Client: The target is a tetrapyrrole methylase domain-containing protein from Ignavibacteriota.

Target sequence: MVDLCISYSIEIIPVPGANSLLPALTGSGLDFEKFYYYGWLSPKKEIRQKELFNLKNRKELIVLLDTPYRLKALLSDIVRVFGKYCRVVIAFDLTLPTERFFRDSAQEILKEVEAKNLKGEFVLLLDNRRNRI

Starting binder: GDKEIDRLIAKLEKELGAPTRKEERLIRQAARNMARSMLEKYGPGYIEEMKQFVRQEIRETVKLLRKSKNKKRRRDLFLAIIVLRDALRILNNQ

Modelled complex:
């Protein structure tokens, strides 16, 4: 029965936030002529961690989505997998009065997200383009 | 269904303005990357489910656009609808 629930959850995961993609890219301050739109990470933690690990091999600007309450956990996993100095841009609460762009290392953004217990809709841009040769 | 989407985009284009050349390049890039990542994640055996997800996202984006009064937000949502329509066309050609 657990497998059916997992399959059902995967089937109902929406196609990710195209409505926020272009504003996130244009507002990011990053060079985005090339990017990899990964979209939604798996709702299952073990699969999601594996997805992030496999994304290390993509030396690109990577676009990631997750549920609003998972921002802290996602940043923690990014620090673990990509390192604390990995550059990240988060487009947070786009079009809401609380709209904000975070532009810093993954560790510094994690510190602020933890301190303020931030939860909200986001688009995360992970800059994995270092050492492109 | 896909002709209805094209008519909607034509109507929105009259209201909100056509994409600029820069926006057109970003739209093509976004649509290609979206379709590619869906095919890589789910495999071609789920192509009809992928199309259903994209069509549903178009419907939700239209709802958000109709609710929004901010001109910039309405334009951003319009461009997103075009991205989704183009991704759907790529999936249709698989």
């Amino acid at each position: 029965m657990v497998d059916l629930c997992i399959s059902y959850s995967i089937e109902i995961i929406p196609v990710p936030g195209a409505n926020s993609l272009l504003p996130a890219l244009t507002g990011s301050g990053l060079d985005f002529e090339k990017f990899y739109y990964y979209g939604w990470l798996s709702p299952k933690k073990e699969i999601r961690q594996k997805e992030l690990f496999n994304l290390k091999n993509r030396k690109e600007l990577i676009v990631l989505l997750d549920t609003p309450y998972r921002l802290k956990a996602l940043l923690s996993d990014i620090v673990r997998v990509f390192g604390k100095y990995c550059r990240v841009v988060i487009a947070f609460d786009l079009t809401l009065p609380t709209e904000r762009f975070f532009r810093d290392s993954a560790q510094e953004i994690l510190k602020e997200v933890e301190a303020k217990n931030l939860k909200g809709e986001f688009v995360l841009l992970l800059d994995n383009r270092r050492n492109r040769i | 269904g896909d002709k209805e989407i094209d008519r909607l985009i034509a109507k929105l284009e009259k209201e909100l303005g056509a994409p600029t050349r820069k926006e057109e390049r970003l739209i093509r890039q976004a649509a290609r990357n979206m379709a590619r990542s869906m095919l890589e994640k789910y495999g071609p055996g789920y192509i009809e489910e992928m199309k259903q997800f994209v069509r549903q996202e178009i419907r939700e984006t239209v709802k958000l656009l109709r609710k929004s009064k901010n001109k910039k937000r309405r334009r951003d949502l319009f461009l997103a609808i075009i991205v989704l329509r183009d991704a759907l066309r790529i999936l249709n050609n698989q």

Consultant: All structures here, and the binding outcomes drawn from their interfaces, are computed rather than measured.

Client: How does the binder mutant p.Leu26Ile + p.Lys41Glu fare?

Consultant: It greatly underperforms the starting design in silico. Originally, in helix 2, Leu26 rests against target Phe32, while Lys41 lies along target Tyr38 and hydrogen-bonds to the backbone of target Trp40. Glutamate cannot donate that bond, and isoleucine branches closer to the main chain. Either could matter, but the mutant has no reliable modelled placement.

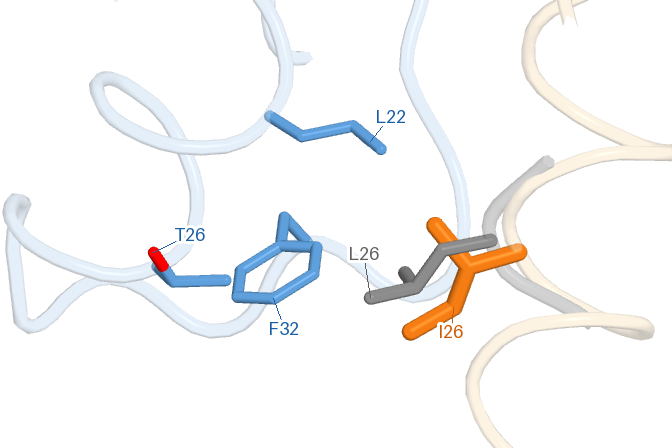
Binder swap p.Leu26Ile is overlaid on the earlier pose near target Leu22, Thr26 and Phe32, with the old side chain gray, the new one orange and target residues blue. The close-ups each come from a single predicted structure, whose polar contacts are dashed; some don't hold up in repeat predictions, and the text doesn't count them.

Client: What about p.Thr61Tyr + p.Ala80Asn?

Consultant: The pair is predicted to weaken binding sharply. Thr61 in helix 3 only grazes target Asn19, and Ala80 in helix 4 sits against that same residue. Larger side chains may crowd this spot, though their contacts cannot be assigned with confidence.

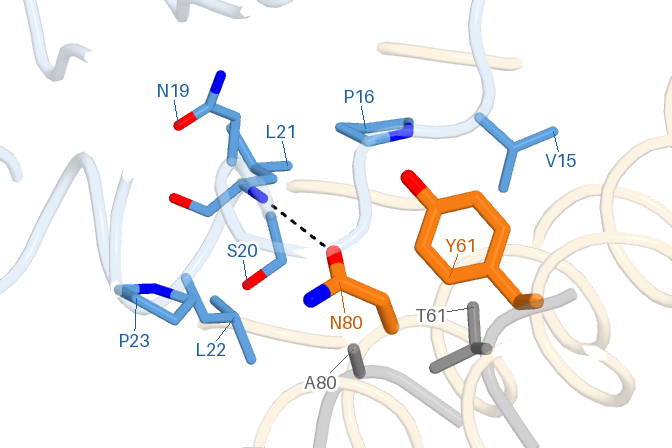
Binder swaps p.Thr61Tyr + p.Ala80Asn are shown near target Val15, Asn19 and Leu22.

Client: And p.Asn33Ile + p.Lys41Tyr, in helix 2?

Consultant: This mutant underperforms in silico. Binder Asn33 hydrogen-bonds to the backbone of target Phe35, which an isoleucine side chain cannot do. Tyrosine may also fail to reproduce lysine's bond to target Trp40. Without a dependable pose, both explanations remain inferences.

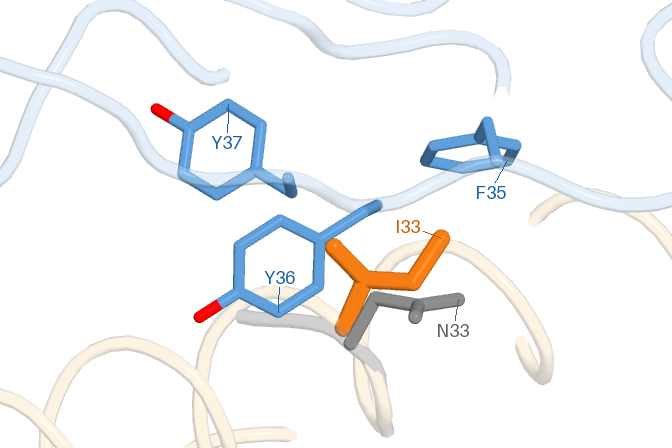
Binder swap p.Asn33Ile is overlaid on the earlier pose beside target Phe35, Tyr36 and Tyr37.

Client: What happens with p.Asn33Val + p.Arg73Glu?

Consultant: These swaps are predicted to diminish binding greatly. Valine removes the amide at binder position 33, and glutamate replaces a helix 4 arginine that touches and hydrogen-bonds to target Thr95. The new contacts are uncertain, but losing hydrogen-bond donors at both sites is a plausible cost.

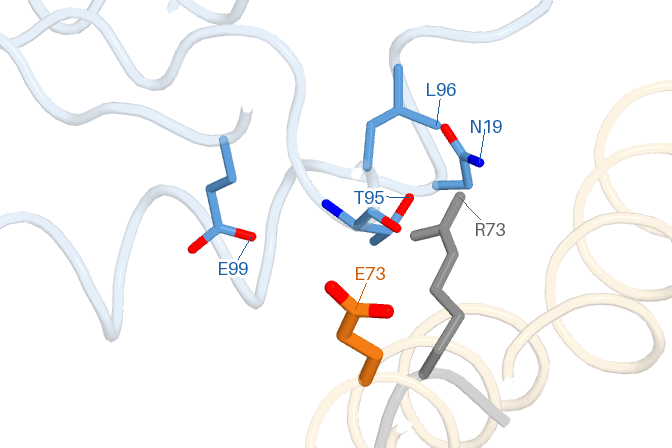
Binder swap p.Arg73Glu appears with target Asn19, Thr95, Leu96 and Glu99.

Client: How does p.Ser37Trp + p.Glu40Pro compare?

Consultant: In silico it underperforms by a wide margin, with no convincing docked arrangement. Binder Ser37 fits against target Tyr36 and bonds to the backbone of target Tyr37, while binder Glu40 forms a salt bridge with target Arg58. Tryptophan probably needs too much room, and proline removes the charge and may distort helix 2.

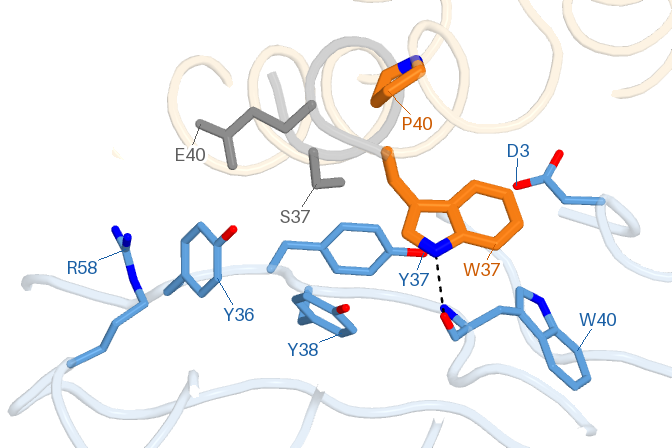
Binder swaps p.Ser37Trp + p.Glu40Pro are drawn with target Tyr36, Tyr37, Tyr38 and Arg58.

Client: What does p.Ala80Leu + p.Val83Phe do in helix 4?

Consultant: It is predicted to weaken binding. Binder Ala80 and Val83 meet target Asn19 and Leu22, respectively. Hydrophobic bulk helps only where there is space, and these replacements may hold the helix away from the target, although their placement is unresolved.

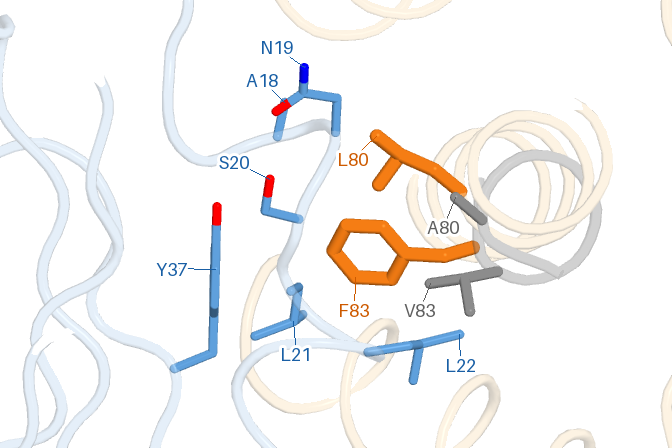
Binder swaps p.Ala80Leu + p.Val83Phe are shown near target Ala18, Asn19 and Leu22.

Client: And p.Tyr42His alone?

Consultant: It underperforms in silico, so the starting design remains the current lead. Tyr42 in helix 2 merely brushes target Ile10, and the mutant gives no trustworthy pose. That faint contact does not explain the result.

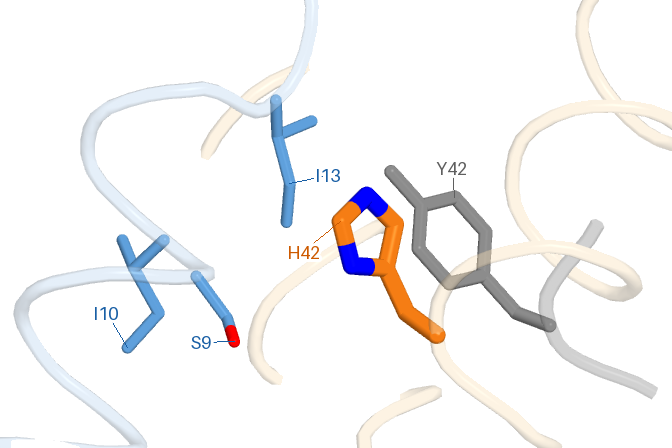
Binder swap p.Tyr42His appears beside target Ser9, Ile10 and Ile13.

Client: What about p.Gln29Arg + p.Ser37Ala?

Consultant: This mutant outperforms the start in silico and becomes the current lead. In helix 2, Arg29 keeps glutamine's packing and backbone hydrogen bond with target Glu33 and extends across target Lys34 and Phe35. Ala37 gives up serine's hydrogen bond and nestles against target Tyr37. Nearby, binder Asn33 gains a bond to that tyrosine's backbone and binder Arg36 bonds to target Tyr36. Target Arg58 loses its salt bridge with binder Glu40, but also its closeness to the like-charged binder Arg36. The helix may sit more snugly, though neither swap can be credited alone.

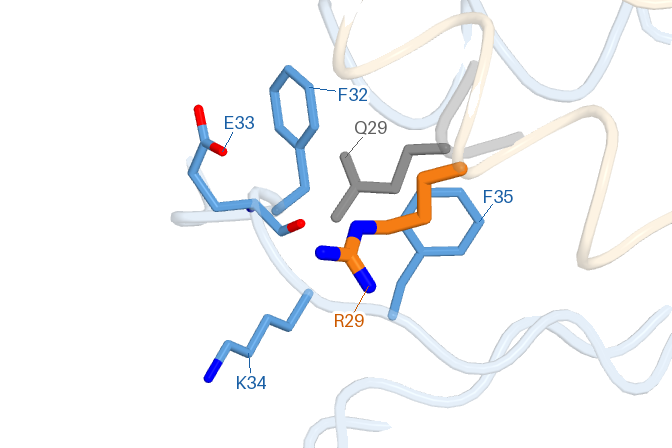
Binder swap p.Gln29Arg is shown with target Phe32, Glu33, Lys34 and Phe35.

Client: From there, how does p.Asn33Arg + p.Arg36Thr fare?

Consultant: It is predicted to diminish binding severely. In the current lead, Asn33 and Arg36 both hydrogen-bond to the backbone of target Tyr37, and Arg36 also engages target Tyr36. Arginine may be too long at 33 and threonine too short at 36, but the mutant's geometry is uncertain.

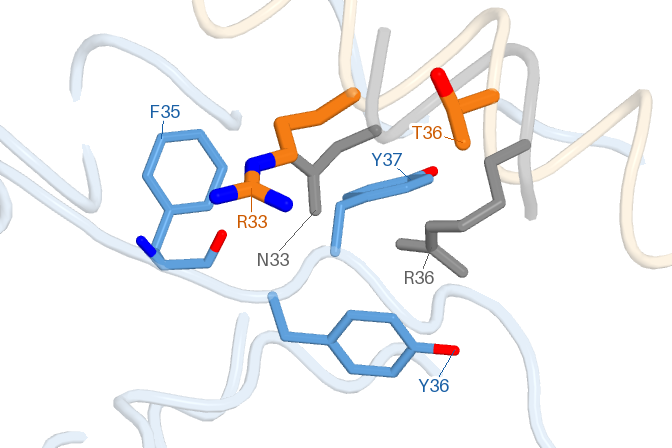
Binder swaps p.Asn33Arg + p.Arg36Thr are drawn beside target Phe35, Tyr36 and Tyr37.

Client: And p.Ala37Leu + p.Met50Val?

Consultant: That pair heavily underperforms in silico and cannot be placed reliably. Binder Ala37 lies against target Tyr37, where leucine, like tryptophan earlier, may not fit. Met50 in helix 3 has no consistent target contact, but valine could affect the binder's own fold.

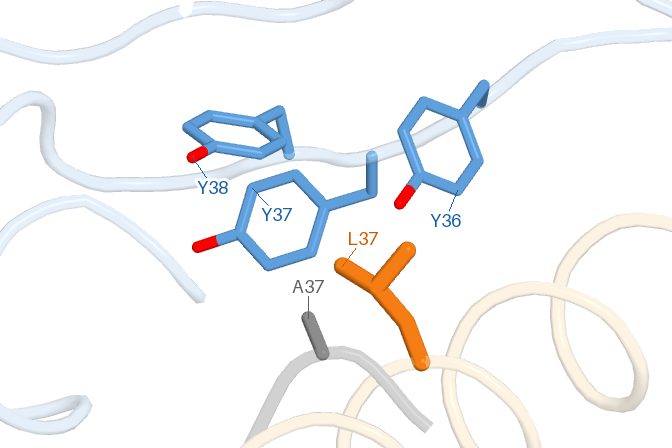
Binder swap p.Ala37Leu appears with target Tyr36, Tyr37 and Tyr38.

Client: What does p.Glu57Thr do in helix 3?

Consultant: It is predicted to weaken binding. Binder Glu57 skims target Val15, Pro16, Gly17 and Asn19. Threonine settles against that asparagine, and binder Asp76 gains a hydrogen bond to target Thr26. These contacts do not account for the decline; threonine's lower helix propensity might contribute.

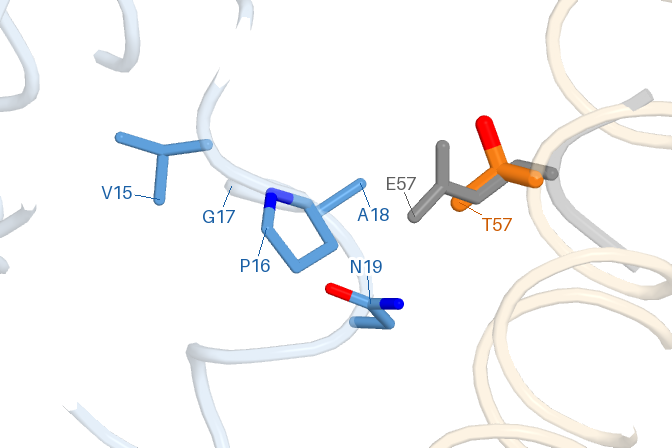
Binder swap p.Glu57Thr is shown beside target residues Val15 through Asn19.

Client: How about p.Asn33Gln?

Consultant: This swap is predicted to strengthen binding and joins the current lead. Asparagine bonds to the backbone of target Tyr37, whereas glutamine reaches the backbones of target Phe35 and Tyr37 together while lying against target Tyr36 and Tyr37. The extra methylene seems to extend the reach while preserving the amide, which isoleucine, valine and arginine lack. Elsewhere, binder Arg25 gains a salt bridge with target Glu33, and binder Glu40 loses a hydrogen bond to target Tyr36.

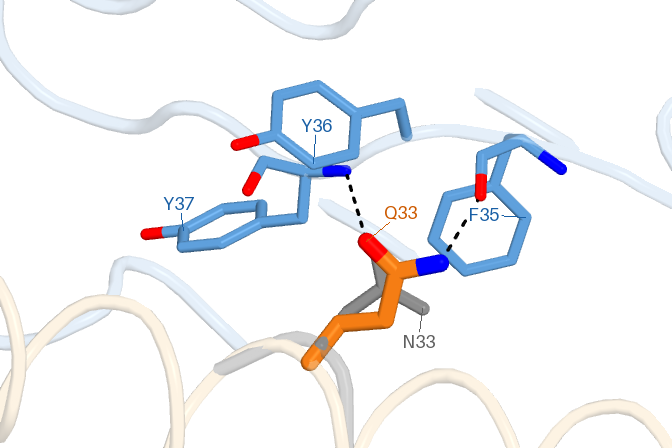
Binder swap p.Asn33Gln is drawn with target Phe35, Tyr36 and Tyr37.

Client: What happens with p.Tyr46Arg + p.Glu57Asp?

Consultant: Together they are predicted to boost binding, and both carry forward. In a binder loop, Tyr46 leans on target Ile6 and Ile10; Arg46 instead forms a salt bridge with target Glu11 and lies against target Ile13. Binder Asp57 still touches target Val15 but lacks the hydrogen bond to target Asn19 that Glu57 makes in the preceding lead. Binder Arg73 also shifts its packing from target Thr95 to Pro23. The new charge pair is a plausible benefit, but the swaps are not tested separately.

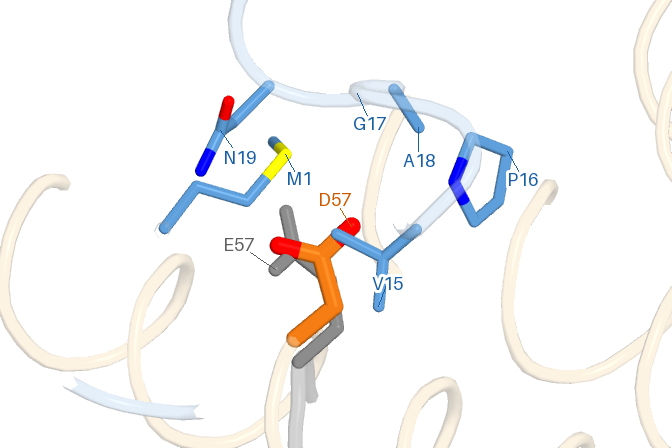
Binder swap p.Glu57Asp appears near target Val15, Pro16 and Asn19.

Client: And p.Arg25Val + p.Arg29Pro?

Consultant: In silico, this mutant greatly underperforms the current lead. Binder Val25 loses the salt bridge to target Glu33 and finds no lasting partner. Binder Pro29 still touches target Phe35 but no longer target Lys34. The lost charge pairing and a proline within helix 2 may both contribute.

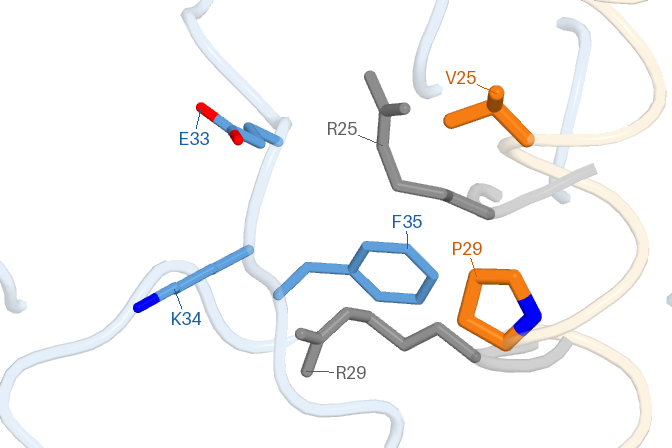
Binder swaps p.Arg25Val + p.Arg29Pro are shown with target Glu33, Lys34 and Phe35.

Client: How does p.Met34Trp + p.Ala80Glu compare?

Consultant: It is predicted to weaken binding drastically. Met34 in helix 2 fits among target Pro16, Ala18, Leu21 and Tyr37, and binder Ala80 also meets target Ala18. No credible pose emerges, but tryptophan may overfill this nonpolar patch while glutamate brings a charge beside it.

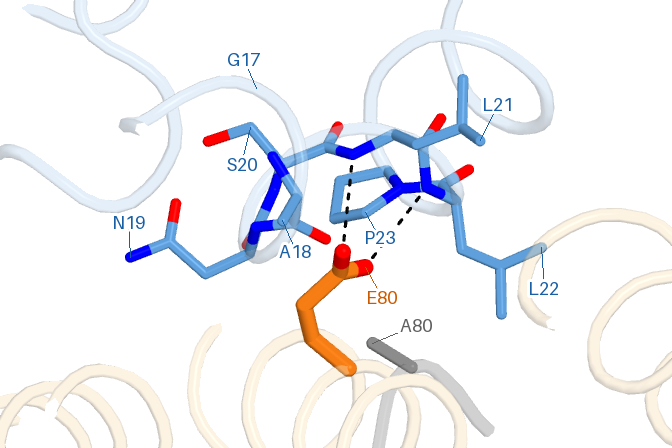
Binder swap p.Ala80Glu is drawn beside target residues Gly17 through Pro23.

Client: What about p.Arg29Leu + p.Met34Leu?

Consultant: This pair is predicted to diminish binding greatly. Binder Leu29 preserves the contacts with target Lys34 and Phe35, while binder Leu34 retains target Ala18 and Tyr37 but loses Pro16 and Leu21. The salt bridge from binder Arg25 to target Glu33 also disappears. Branched leucine may lack methionine's flexible reach, though removing the arginine could matter too.

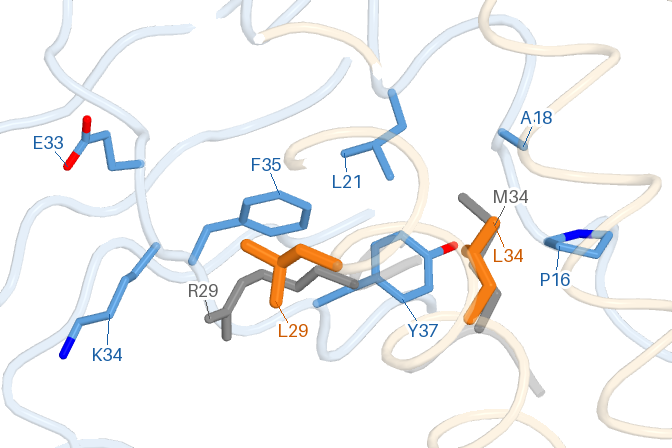
Binder swaps p.Arg29Leu + p.Met34Leu appear with target Pro16, Ala18, Leu21, Lys34, Phe35 and Tyr37.

Client: Which design is best overall?

Consultant: The one carrying p.Gln29Arg + p.Asn33Gln + p.Ser37Ala + p.Tyr46Arg + p.Glu57Asp. It far outperforms the start in silico, and its interface is predicted with confidence.

Final binder: GDKEIDRLIAKLEKELGAPTRKEERLIRRAARQMARAMLEKYGPGRIEEMKQFVRQDIRETVKLLRKSKNKKRRRDLFLAIIVLRDALRILNNQ

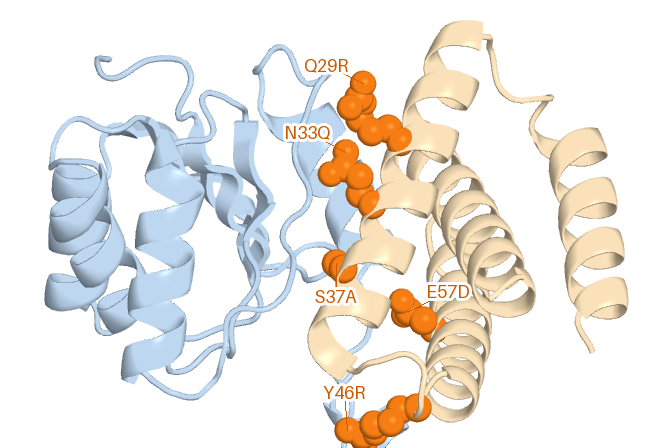
The whole final complex shows the target in pale blue and the binder in pale orange, with side chains that differ from the start as orange spheres.

Client: So what does this target want from a binder?

Consultant: The predictions favor a helix 2 that combines close packing with hydrogen bonds to the target backbone between Phe35 and Trp40. On the binder, that means long donors at Gln33, Arg36 and Lys41, a small Ala37, and nonpolar Leu26 and Met34. They also favor binder arginines at 25 and 46, opposite target Glu33 and Glu11, and at 29, across target Lys34 and Phe35. In helices 3 and 4, the favored design sets Asp57 against target Val15, Asp76 against target Thr26 and a compact Ala80 against target Ala18.

They disfavor bulk at binder positions 37 and 80, proline in helix 2, charge reversal at 41 or 73, and loss of the amide at 33 or the methionine at 34, although these lessons rest on paired swaps. Histidine at 42 and threonine at 57 are each predicted to weaken binding on their own.